Ranking substitutions in a minibinder against a bacterial ABM domain protein

The target was a bacterial ABM domain-containing protein, possibly a single domain of a larger chain. Its binding site consisted mostly of helical surface, where small and hydrophobic side chains mixed with polar and charged ones, together with several hydrophobic strand residues and a loop threonine.

Target sequence: MAVFAIFTYEVKPGRLNDFMAKLGEAASPKFNSEIMPQSVRLFRNTVPGPDTDSLILVIEYADMAAYGARTAFENQNSEWKQLFSSQPDSPEILRSVQLLTEFTP

The starting design was a helical minibinder of 84 residues: MSELRKKFEAIKEKYPDNPNLVKAESMEAIIENGRTPDAFEDFLEVMDMAIERLGGEKAKETREFFENRFNVERVREWIRRARQ

Here is the predicted structure of the unmutated complex.
């Protein structure tokens, strides 16, 4: 069963290019692991609302074991953790994190 | 001890050095057995033990990583509301 990790970011005024550079570095081959996400997609709301300026990062994993294996790699990689470390000068603010599986009643 | 708590404890012992695998397998067990306040309270306790046994700086770094990917405060608030 596919697992989706959803990160909702607020990007500080004028800092979009800096955030995109951070995401680009995160995608570099030096952060590859044996188990990789099936997809990584970035969204923005097209219809204005409370989160109009938020960027929504959606990471799909084949199953919960793949999520565990990839996040274990990330936790063991100091450079990865430093890249996403929350600092006063960070271009983004992480507003929420969700972990979803399909609801099939 | 509930059957689900016993399962979390067994998962913790299965992965002595990897709290991220404890998290993932425990979350799968919650999905299979029900998303209840008791399940999440037990999960948080077992995760706390799995992180703390690493010791020192490794435990501190792993706790920071865990809290950045799992909103512990929102889960605790949900537990409180569901029990009222």
């Amino acid at each position: 069963m596919a697992v989706f990790a959803i990160f909702t970011y607020e990007v500080k005024p004028g800092r979009l290019n800096d955030f995109m550079a951070k995401l680009g570095e995160a995608a570099s081959p030096k952060f590859n692991s044996e188990i990789m996400p099936q997809s990584v997609r970035l969204f923005r709301n097209t219809v204005p609302g409370p989160d109009t300026d938020s960027l929504i990062l959606v990471i799909e994993y084949a199953d919960m074991a793949a999520y565990g294996a990839r996040t274990a790699f990330e936790n063991q990689n100091s450079e990865w953790k430093q890249l996403f470390s929350s600092q006063p000068d960070s271009p983004e603010i992480l507003r929420s994190v969700q972990l979803l599986t399909e609801f099939t009643p | 001890m509930s059957e689900l708590r016993k399962k979390f404890e067994a998962i913790k012992e299965k992965y002595p050095d990897n709290p991220n695998l404890v998290k993932a397998e425990s979350m799968e067990a919650i999905i299979e057995n029900g998303r209840t306040p008791d399940a999440f309270e037990d999960f948080l306790e077992v995760m706390d033990m799995a992180i703390e046994r690493l010791g020192g700086e490794k435990a501190k770094e792993t706790r920071e990583f865990f809290e950045n990917r799992f909103n512990v405060e929102r889960v605790r608030e949900w537990i409180r509301r569901a029990r009222q």

All structures and effects on binding described here came from computational prediction, and none from laboratory measurement.

The binder initially met the target through its second and fourth helices. Helix 2 lay along the target's helical surface from Met64 to Asn75, while helix 4 reached the target's Phe7, Thr71, Glu74, Asn75 and Lys81. Each round altered the parent sequence, meaning the highest-ranked design up to that point, and was judged against it.

Round 1 made the substitution F65H in helix 4, where the binder's Phe65 rested against the target's Thr71, Glu74, Asn75 and Lys81. The variant ranked far lower and could not be placed reliably on the target. Those target residues are polar, but their carbon atoms can support a nonpolar ring, and the smaller, more polar histidine probably covered them poorly.

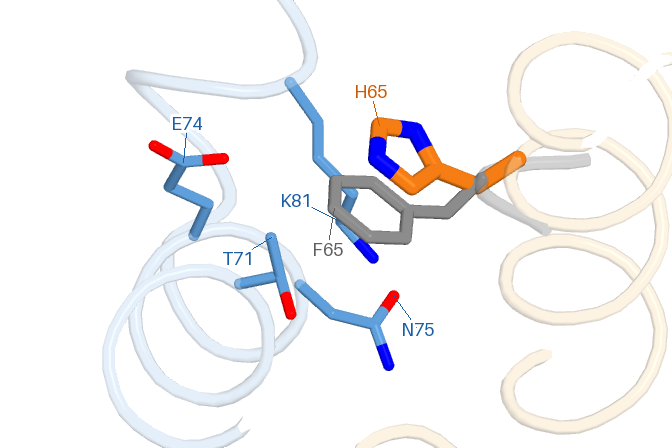
F65H overlaid on the parent's pose, with the old side chain in gray, the new one in orange, and the target's Thr71, Glu74, Asn75 and Lys81 in blue. Throughout, dashed lines are the polar contacts of just the one model drawn; a bond that most other predictions lack is treated as absent in the text.

Round 2 replaced the same ring, on the same patch, through F65T. The predicted loss was large, and again no dependable binding arrangement emerged. Threonine is short and branches close to the backbone, so it probably left the ring's space empty while also suiting the helix less well.

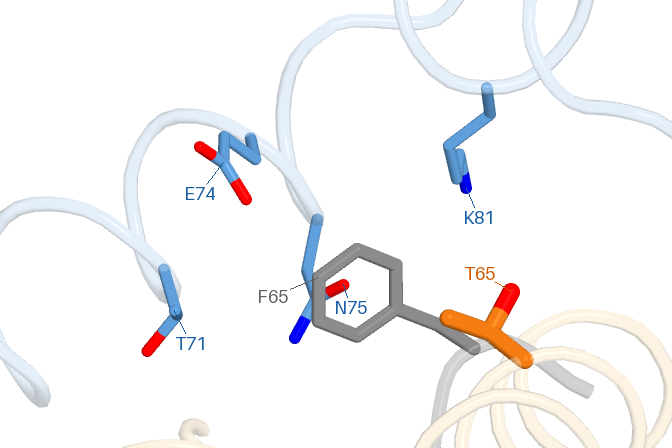
F65T beside the target's Thr71, Glu74, Asn75 and Lys81.

Round 3 tried R69Y/R74L. The binder's Arg69, in helix 4, lay against the target's Phe7 and formed a salt bridge with its Glu74, whereas the binder's Arg74, in helix 5, had no consistent target contact. The pair was predicted to weaken binding greatly, and the binder's placement became uncertain. Tyrosine cannot supply the positive charge of a salt bridge, which is a plausible cause, but the two substitutions were not tested separately.

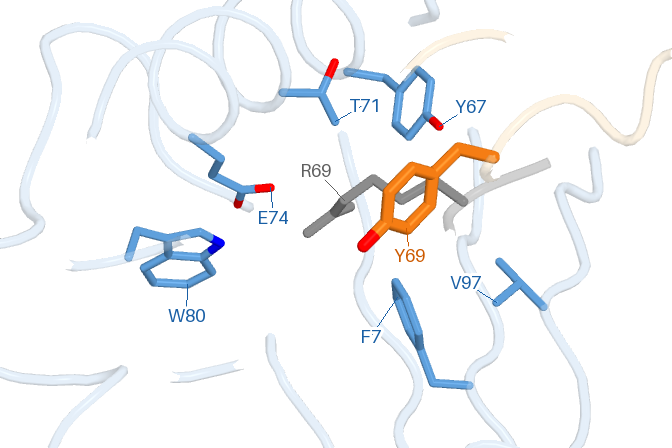
R69Y among the target's Phe7, Tyr67, Thr71, Glu74, Trp80 and Val97.

In round 4, I31E changed a helix 2 isoleucine that only grazed the target's Met64 and Thr101. This design ranked far below the parent sequence and gave no trustworthy complex. Even a light contact may keep water away from a side chain, making a charge costly beside a nonpolar methionine.

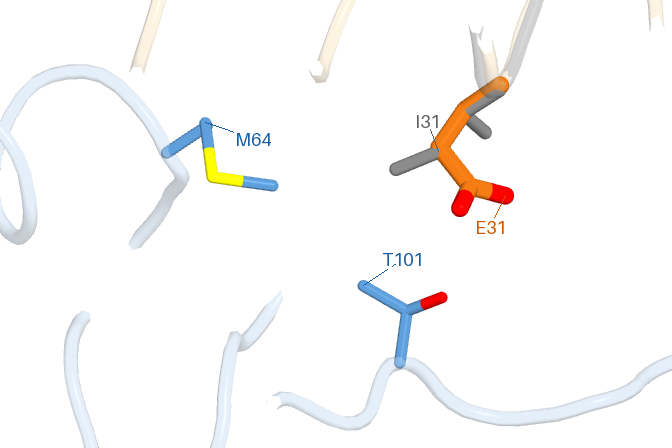
I31E overlaid on the parent's pose, near the target's Met64 and Thr101.

Round 5 introduced N68Q in helix 4, where the binder's Asn68 brushed the target's strand residues Leu94 and Val97. The predicted gain was large, and the variant became the parent sequence. Gln68 kept those faint contacts and just reached the target's Phe84. So small a change in contact hardly explains the result, although glutamine's extra methylene and greater preference for helices may both have helped.

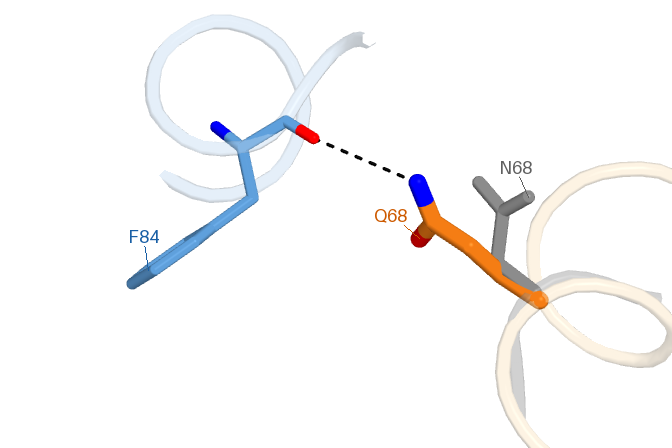
N68Q next to the target's Phe84.

Round 6 applied F65K to the ring lying on the target's Thr71, Glu74, Asn75 and Lys81. The variant was predicted to bind much more weakly, with no well-defined position on the target. Lysine could in principle pair with Glu74, but it lacks a broad, flat face and may have been repelled by Lys81.

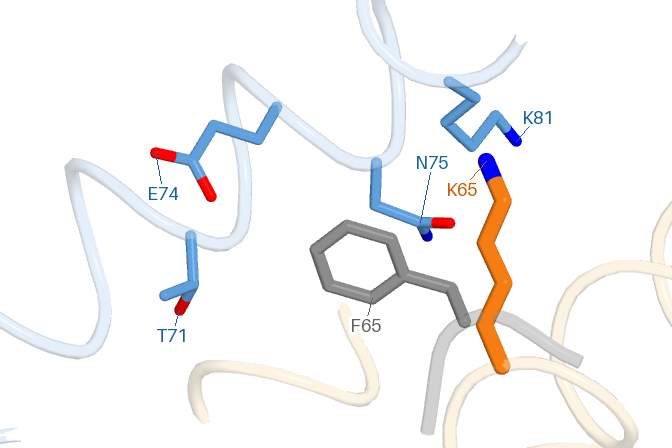
F65K overlaid on the parent's pose, with the target's Thr71, Glu74, Asn75 and Lys81.

Round 7 tested Q68Y, replacing the glutamine that skimmed the target's Phe84, Leu94 and Val97. It ranked far lower. Tyr68 settled against Leu94, and the binder's Lys23 gained packing against the target's Tyr67, but the binder's Phe65 lost its contact with the target's Thr71. The bulky ring may have shifted the binder, improving local contact at the expense of the fit nearby.

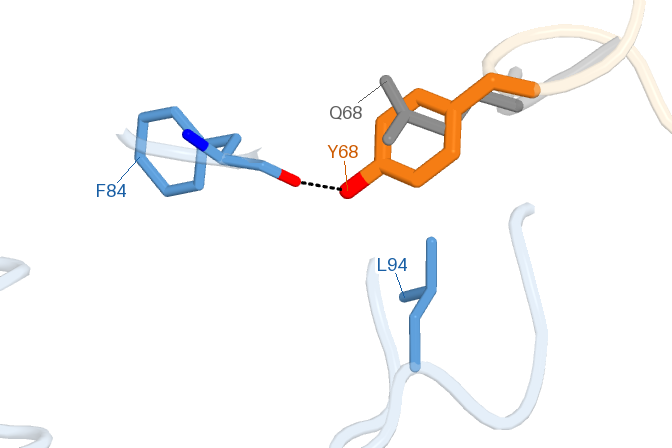
Q68Y with the target's Phe84 and Leu94.

Round 8 repeated F65H on the patch formed by the target's Thr71, Glu74, Asn75 and Lys81, this time with Gln68 in the binder. The result was a large predicted loss, without a reliable bound structure. Gln68 evidently could not compensate for replacing the phenylalanine.

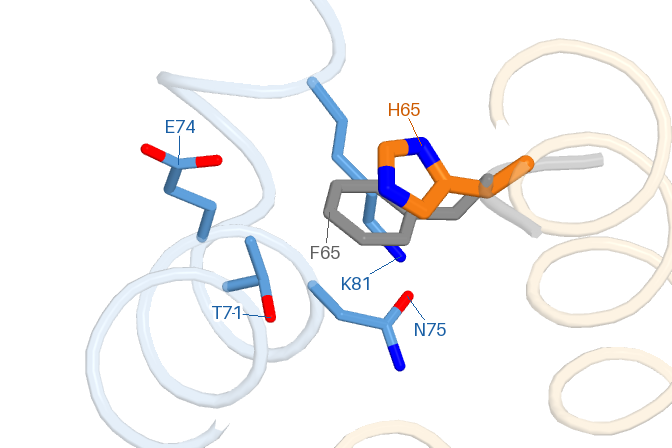
F65H superimposed on the parent's pose, facing the target's Thr71, Glu74, Asn75 and Lys81.

In round 9, E28M altered a helix 2 glutamate that leaned on the target's Met64. The substitution was predicted to weaken binding sharply, and it left the docking unresolved. Two methionines might seem natural partners, and the contacts did not explain the loss. Glutamate may have served by packing with its carbon stem while keeping its charged tip in water.

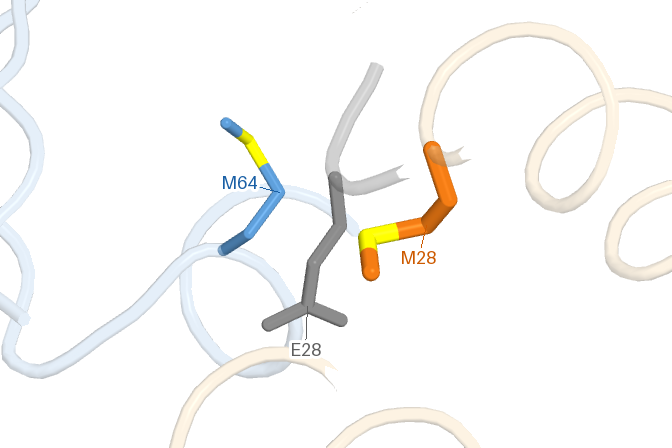
E28M overlaid on the parent's pose, beside the target's Met64.

Round 10 made F65D, again at the ring contacting the target's Thr71, Glu74, Asn75 and Lys81. The design ranked far lower, and its orientation on the target was uncertain. Aspartate offers little nonpolar surface, and any attraction to Lys81 was probably outweighed by lost packing and repulsion from Glu74.

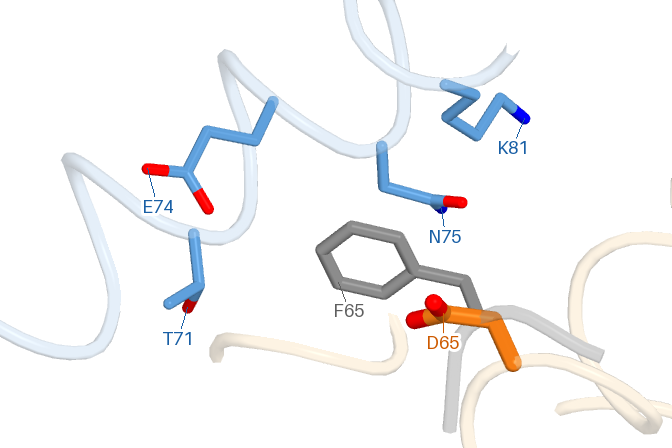
F65D superimposed on the parent's pose, among the target's Thr71, Glu74, Asn75 and Lys81.

Round 11 brought M27L to helix 2, where the binder's Met27 sat against the target's Met64. This variant was predicted to bind more tightly and was carried forward, with Gln68, as the parent sequence. Leu27 made light contact with both Met64 and the target's strand residue Leu99. Leucine is hydrophobic but less flexible than methionine, so it may have given up less freedom on binding; the contacts alone offered no clear explanation.

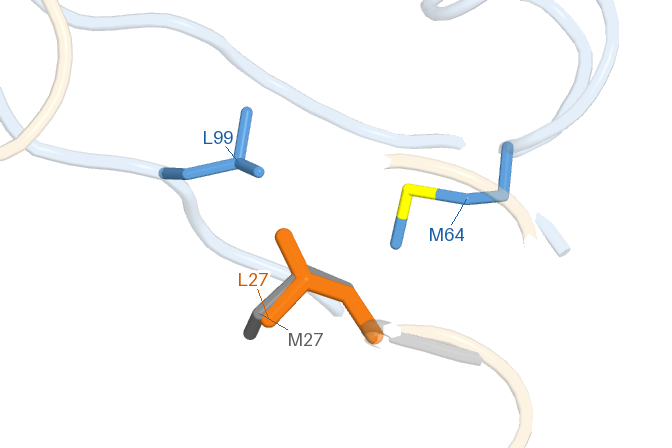
M27L near the target's Met64 and Leu99.

Round 12 used F65W to enlarge the ring that met the target's Thr71, Glu74, Asn75 and Lys81. A large predicted loss followed. Trp65 kept Asn75 and Lys81 but exchanged Thr71 and Glu74 for the target's Trp80 and Phe84. The binder's Asn20 gained a hydrogen bond to Thr71, while its Thr62 lost one to Asn75 and its Arg69 lost the salt bridge to Glu74. Tryptophan was probably too large to sit as phenylalanine had without disturbing its neighbours.

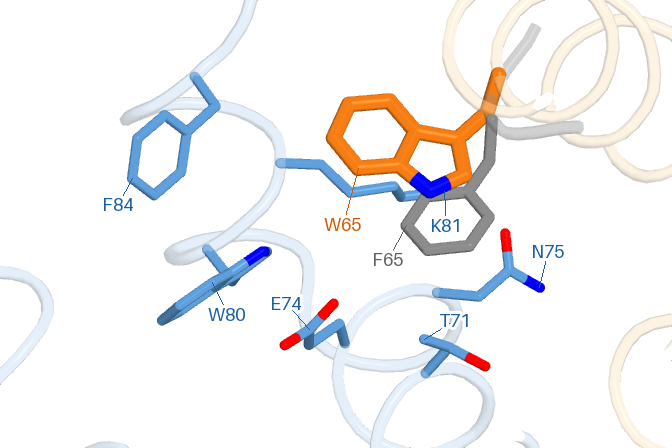
F65W with the target's Thr71, Glu74, Asn75, Trp80, Lys81 and Phe84.

Round 13 examined N20Y in helix 2, where the binder's Asn20 nestled against the target's Thr71, Ala72 and Asn75. The variant ranked much lower. Tyr20 touched the same residues, but the binder's Thr62 no longer hydrogen-bonded to Asn75 and its Phe65 came away from Thr71. Both binder helices shared this stretch of the target, so extra bulk on one plausibly displaced the other.

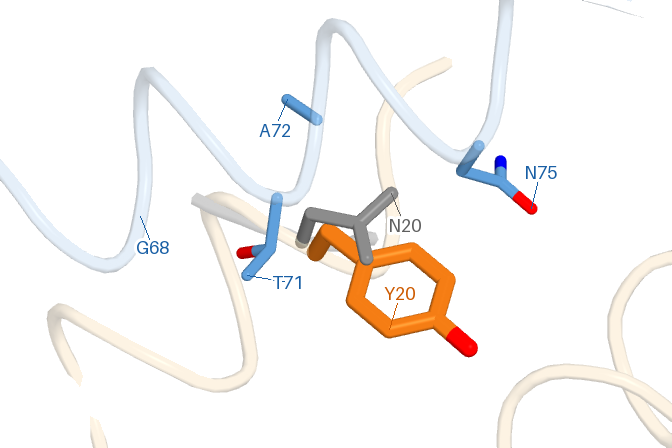
N20Y beside the target's Gly68, Thr71, Ala72 and Asn75.

Round 14 combined A24E/I31V in helix 2. The binder's Ala24 packed against the target's Met64, and its Ile31 lightly touched Met64 and Thr101. Together the substitutions were predicted to weaken binding greatly, and no convincing complex was obtained. A long, charged glutamate may not have fitted alanine's space, though shortening the isoleucine could also have contributed.

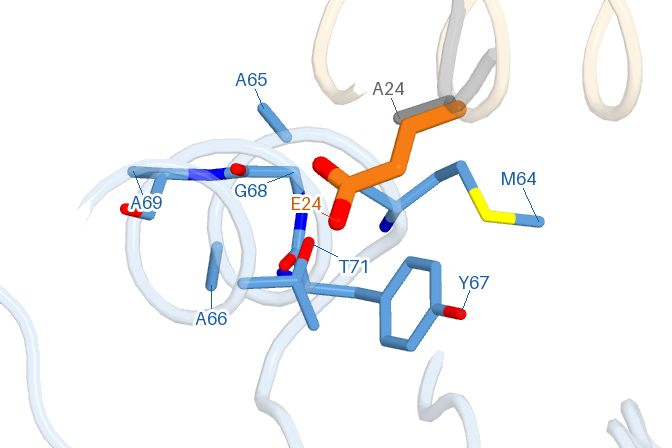
A24E overlaid on the parent's pose, with the target's Met64 through Ala69 and Thr71.

Round 15 returned to E28M, at the glutamate resting on the target's Met64, now with Leu27 as its neighbour in the binder. Once more the design ranked far lower and lacked a reliable placement. The preference for glutamate over methionine thus held with either residue tried at position 27.

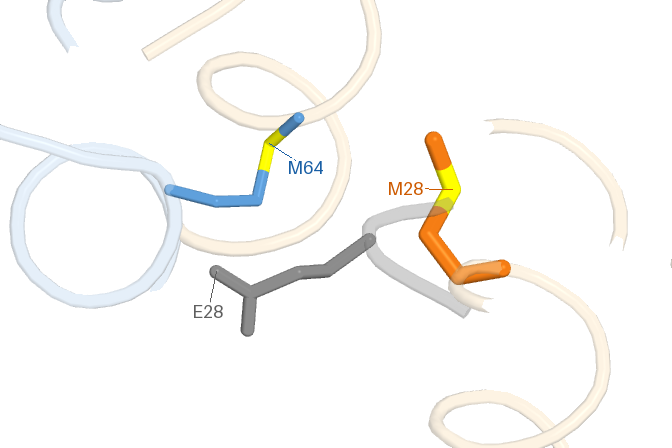
E28M superimposed on the parent's pose, next to the target's Met64.

Round 16 introduced L21M/K23Q in helix 2, where the binder's Leu21 covered the target's Gly68 and its Lys23 hydrogen-bonded to the target's Tyr67. The pair was predicted to strengthen binding, and both substitutions entered the parent sequence. Met21 still covered Gly68, while Gln23 only brushed Tyr67. The binder's Asn20 now hydrogen-bonded to the backbone of the target's Thr71 and traded its packing against Asn75 for a hydrogen bond, while the binder's Thr62 lost its own bond to Asn75. Helix 2 may have settled into a better position, but neither substitution could be credited alone.

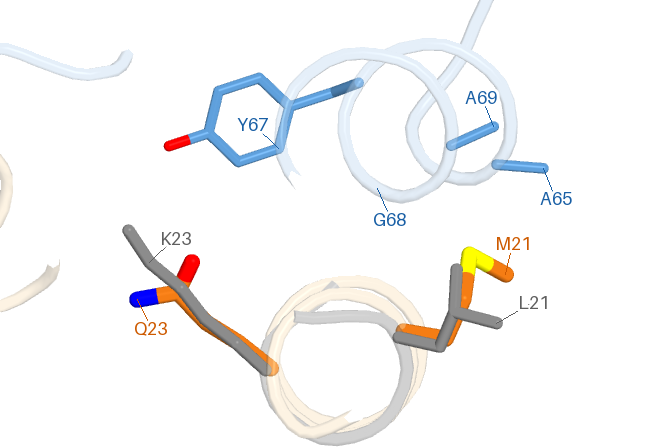
L21M/K23Q with the target's Ala65, Tyr67, Gly68 and Ala69.

In round 17, N20G removed the side chain that packed against the target's Thr71 and Ala72 and hydrogen-bonded to Asn75 and the Thr71 backbone. The variant was predicted to bind far more weakly. Gly20 scarcely reached the target's Gly68 and Thr71. The binder's Gln23 gained a hydrogen bond to the target's Tyr67 and its Phe66 met Thr71, but its Ile31 lost packing against the target's Thr101. Losing the asparagine's interactions probably mattered, and glycine may also have loosened the helix.

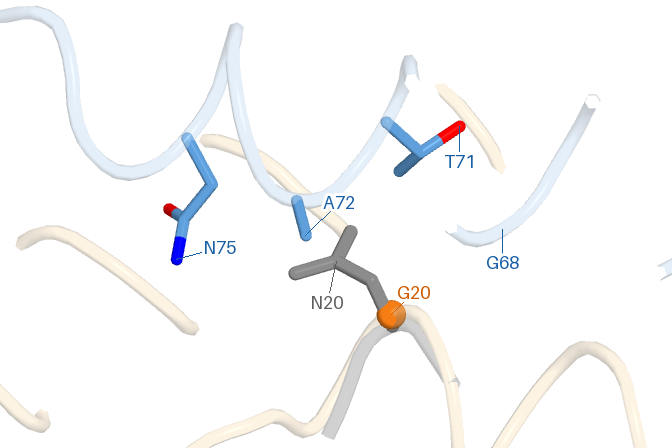
N20G near the target's Gly68, Thr71, Ala72 and Asn75.

Round 18 tried N20A/R69H, changing that same asparagine together with the arginine that contacted the target's Phe7 and paired with its Glu74. The design ranked lower. Ala20 retained packing against the target's Thr71 and Ala72 without the hydrogen bonds, His69 retained Phe7 without the salt bridge, and the binder's Gln23 gained a hydrogen bond to the target's Tyr67. The missing polar interactions likely caused the loss and the retained packing may have limited it, though each substitution's share remained unknown.

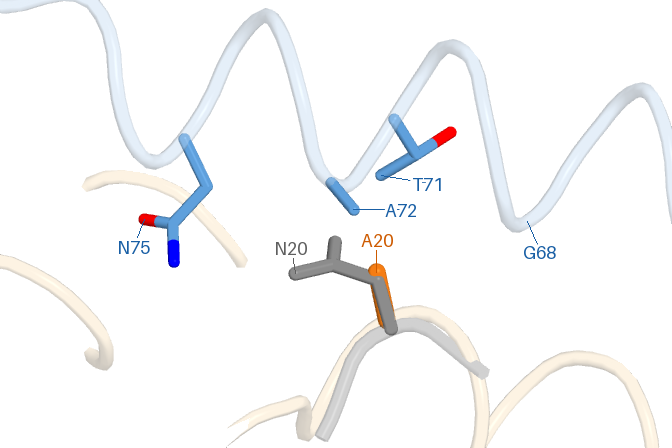
N20A beside the target's Gly68, Thr71, Ala72 and Asn75.

The best design overall was the one from round 16, which carried L21M/K23Q/M27L/N68Q, ranked far higher than the start and had a confidently predicted interface.

Final sequence: MSELRKKFEAIKEKYPDNPNMVQAESLEAIIENGRTPDAFEDFLEVMDMAIERLGGEKAKETREFFEQRFNVERVREWIRRARQ

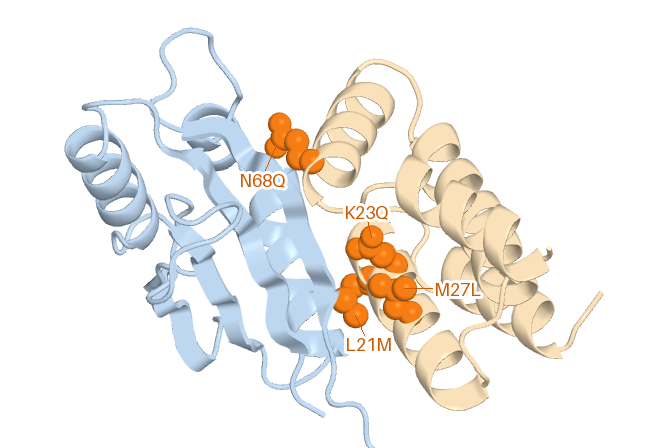
The final complex, with the target in pale blue, the binder in pale orange and the side chains of L21M/K23Q/M27L/N68Q as orange spheres.

On the binder's helix 4, the predictions favored phenylalanine at position 65, lying across the target's Thr71, Glu74, Asn75 and Lys81; the smaller, charged and larger replacements all ranked far lower. Position 68 favored glutamine over both the shorter asparagine and the bulkier tyrosine. The best design also kept salt bridges from its Glu61 to the target's Lys81 and from its Arg69 to the target's Glu74, although Glu61 was never varied and Arg69 never varied alone.

On helix 2, the predictions favored a compact hydrogen-bonding side chain, asparagine, at position 20, and Met21 with Gln23 as a pair near the target's Gly68 and Tyr67. Around the target's Met64, the preferred binder offered a small Ala24, a hydrophobic Leu27 and Glu28, with Ile31 reaching the target's Thr101. The changes to avoid were glycine at position 20, tyrosine at 20 or 68, methionine at 28, and glutamate at 31 and possibly 24. Overall, the predictions favored side chains sized to let both helices sit against the target together, over extra bulk at any one contact.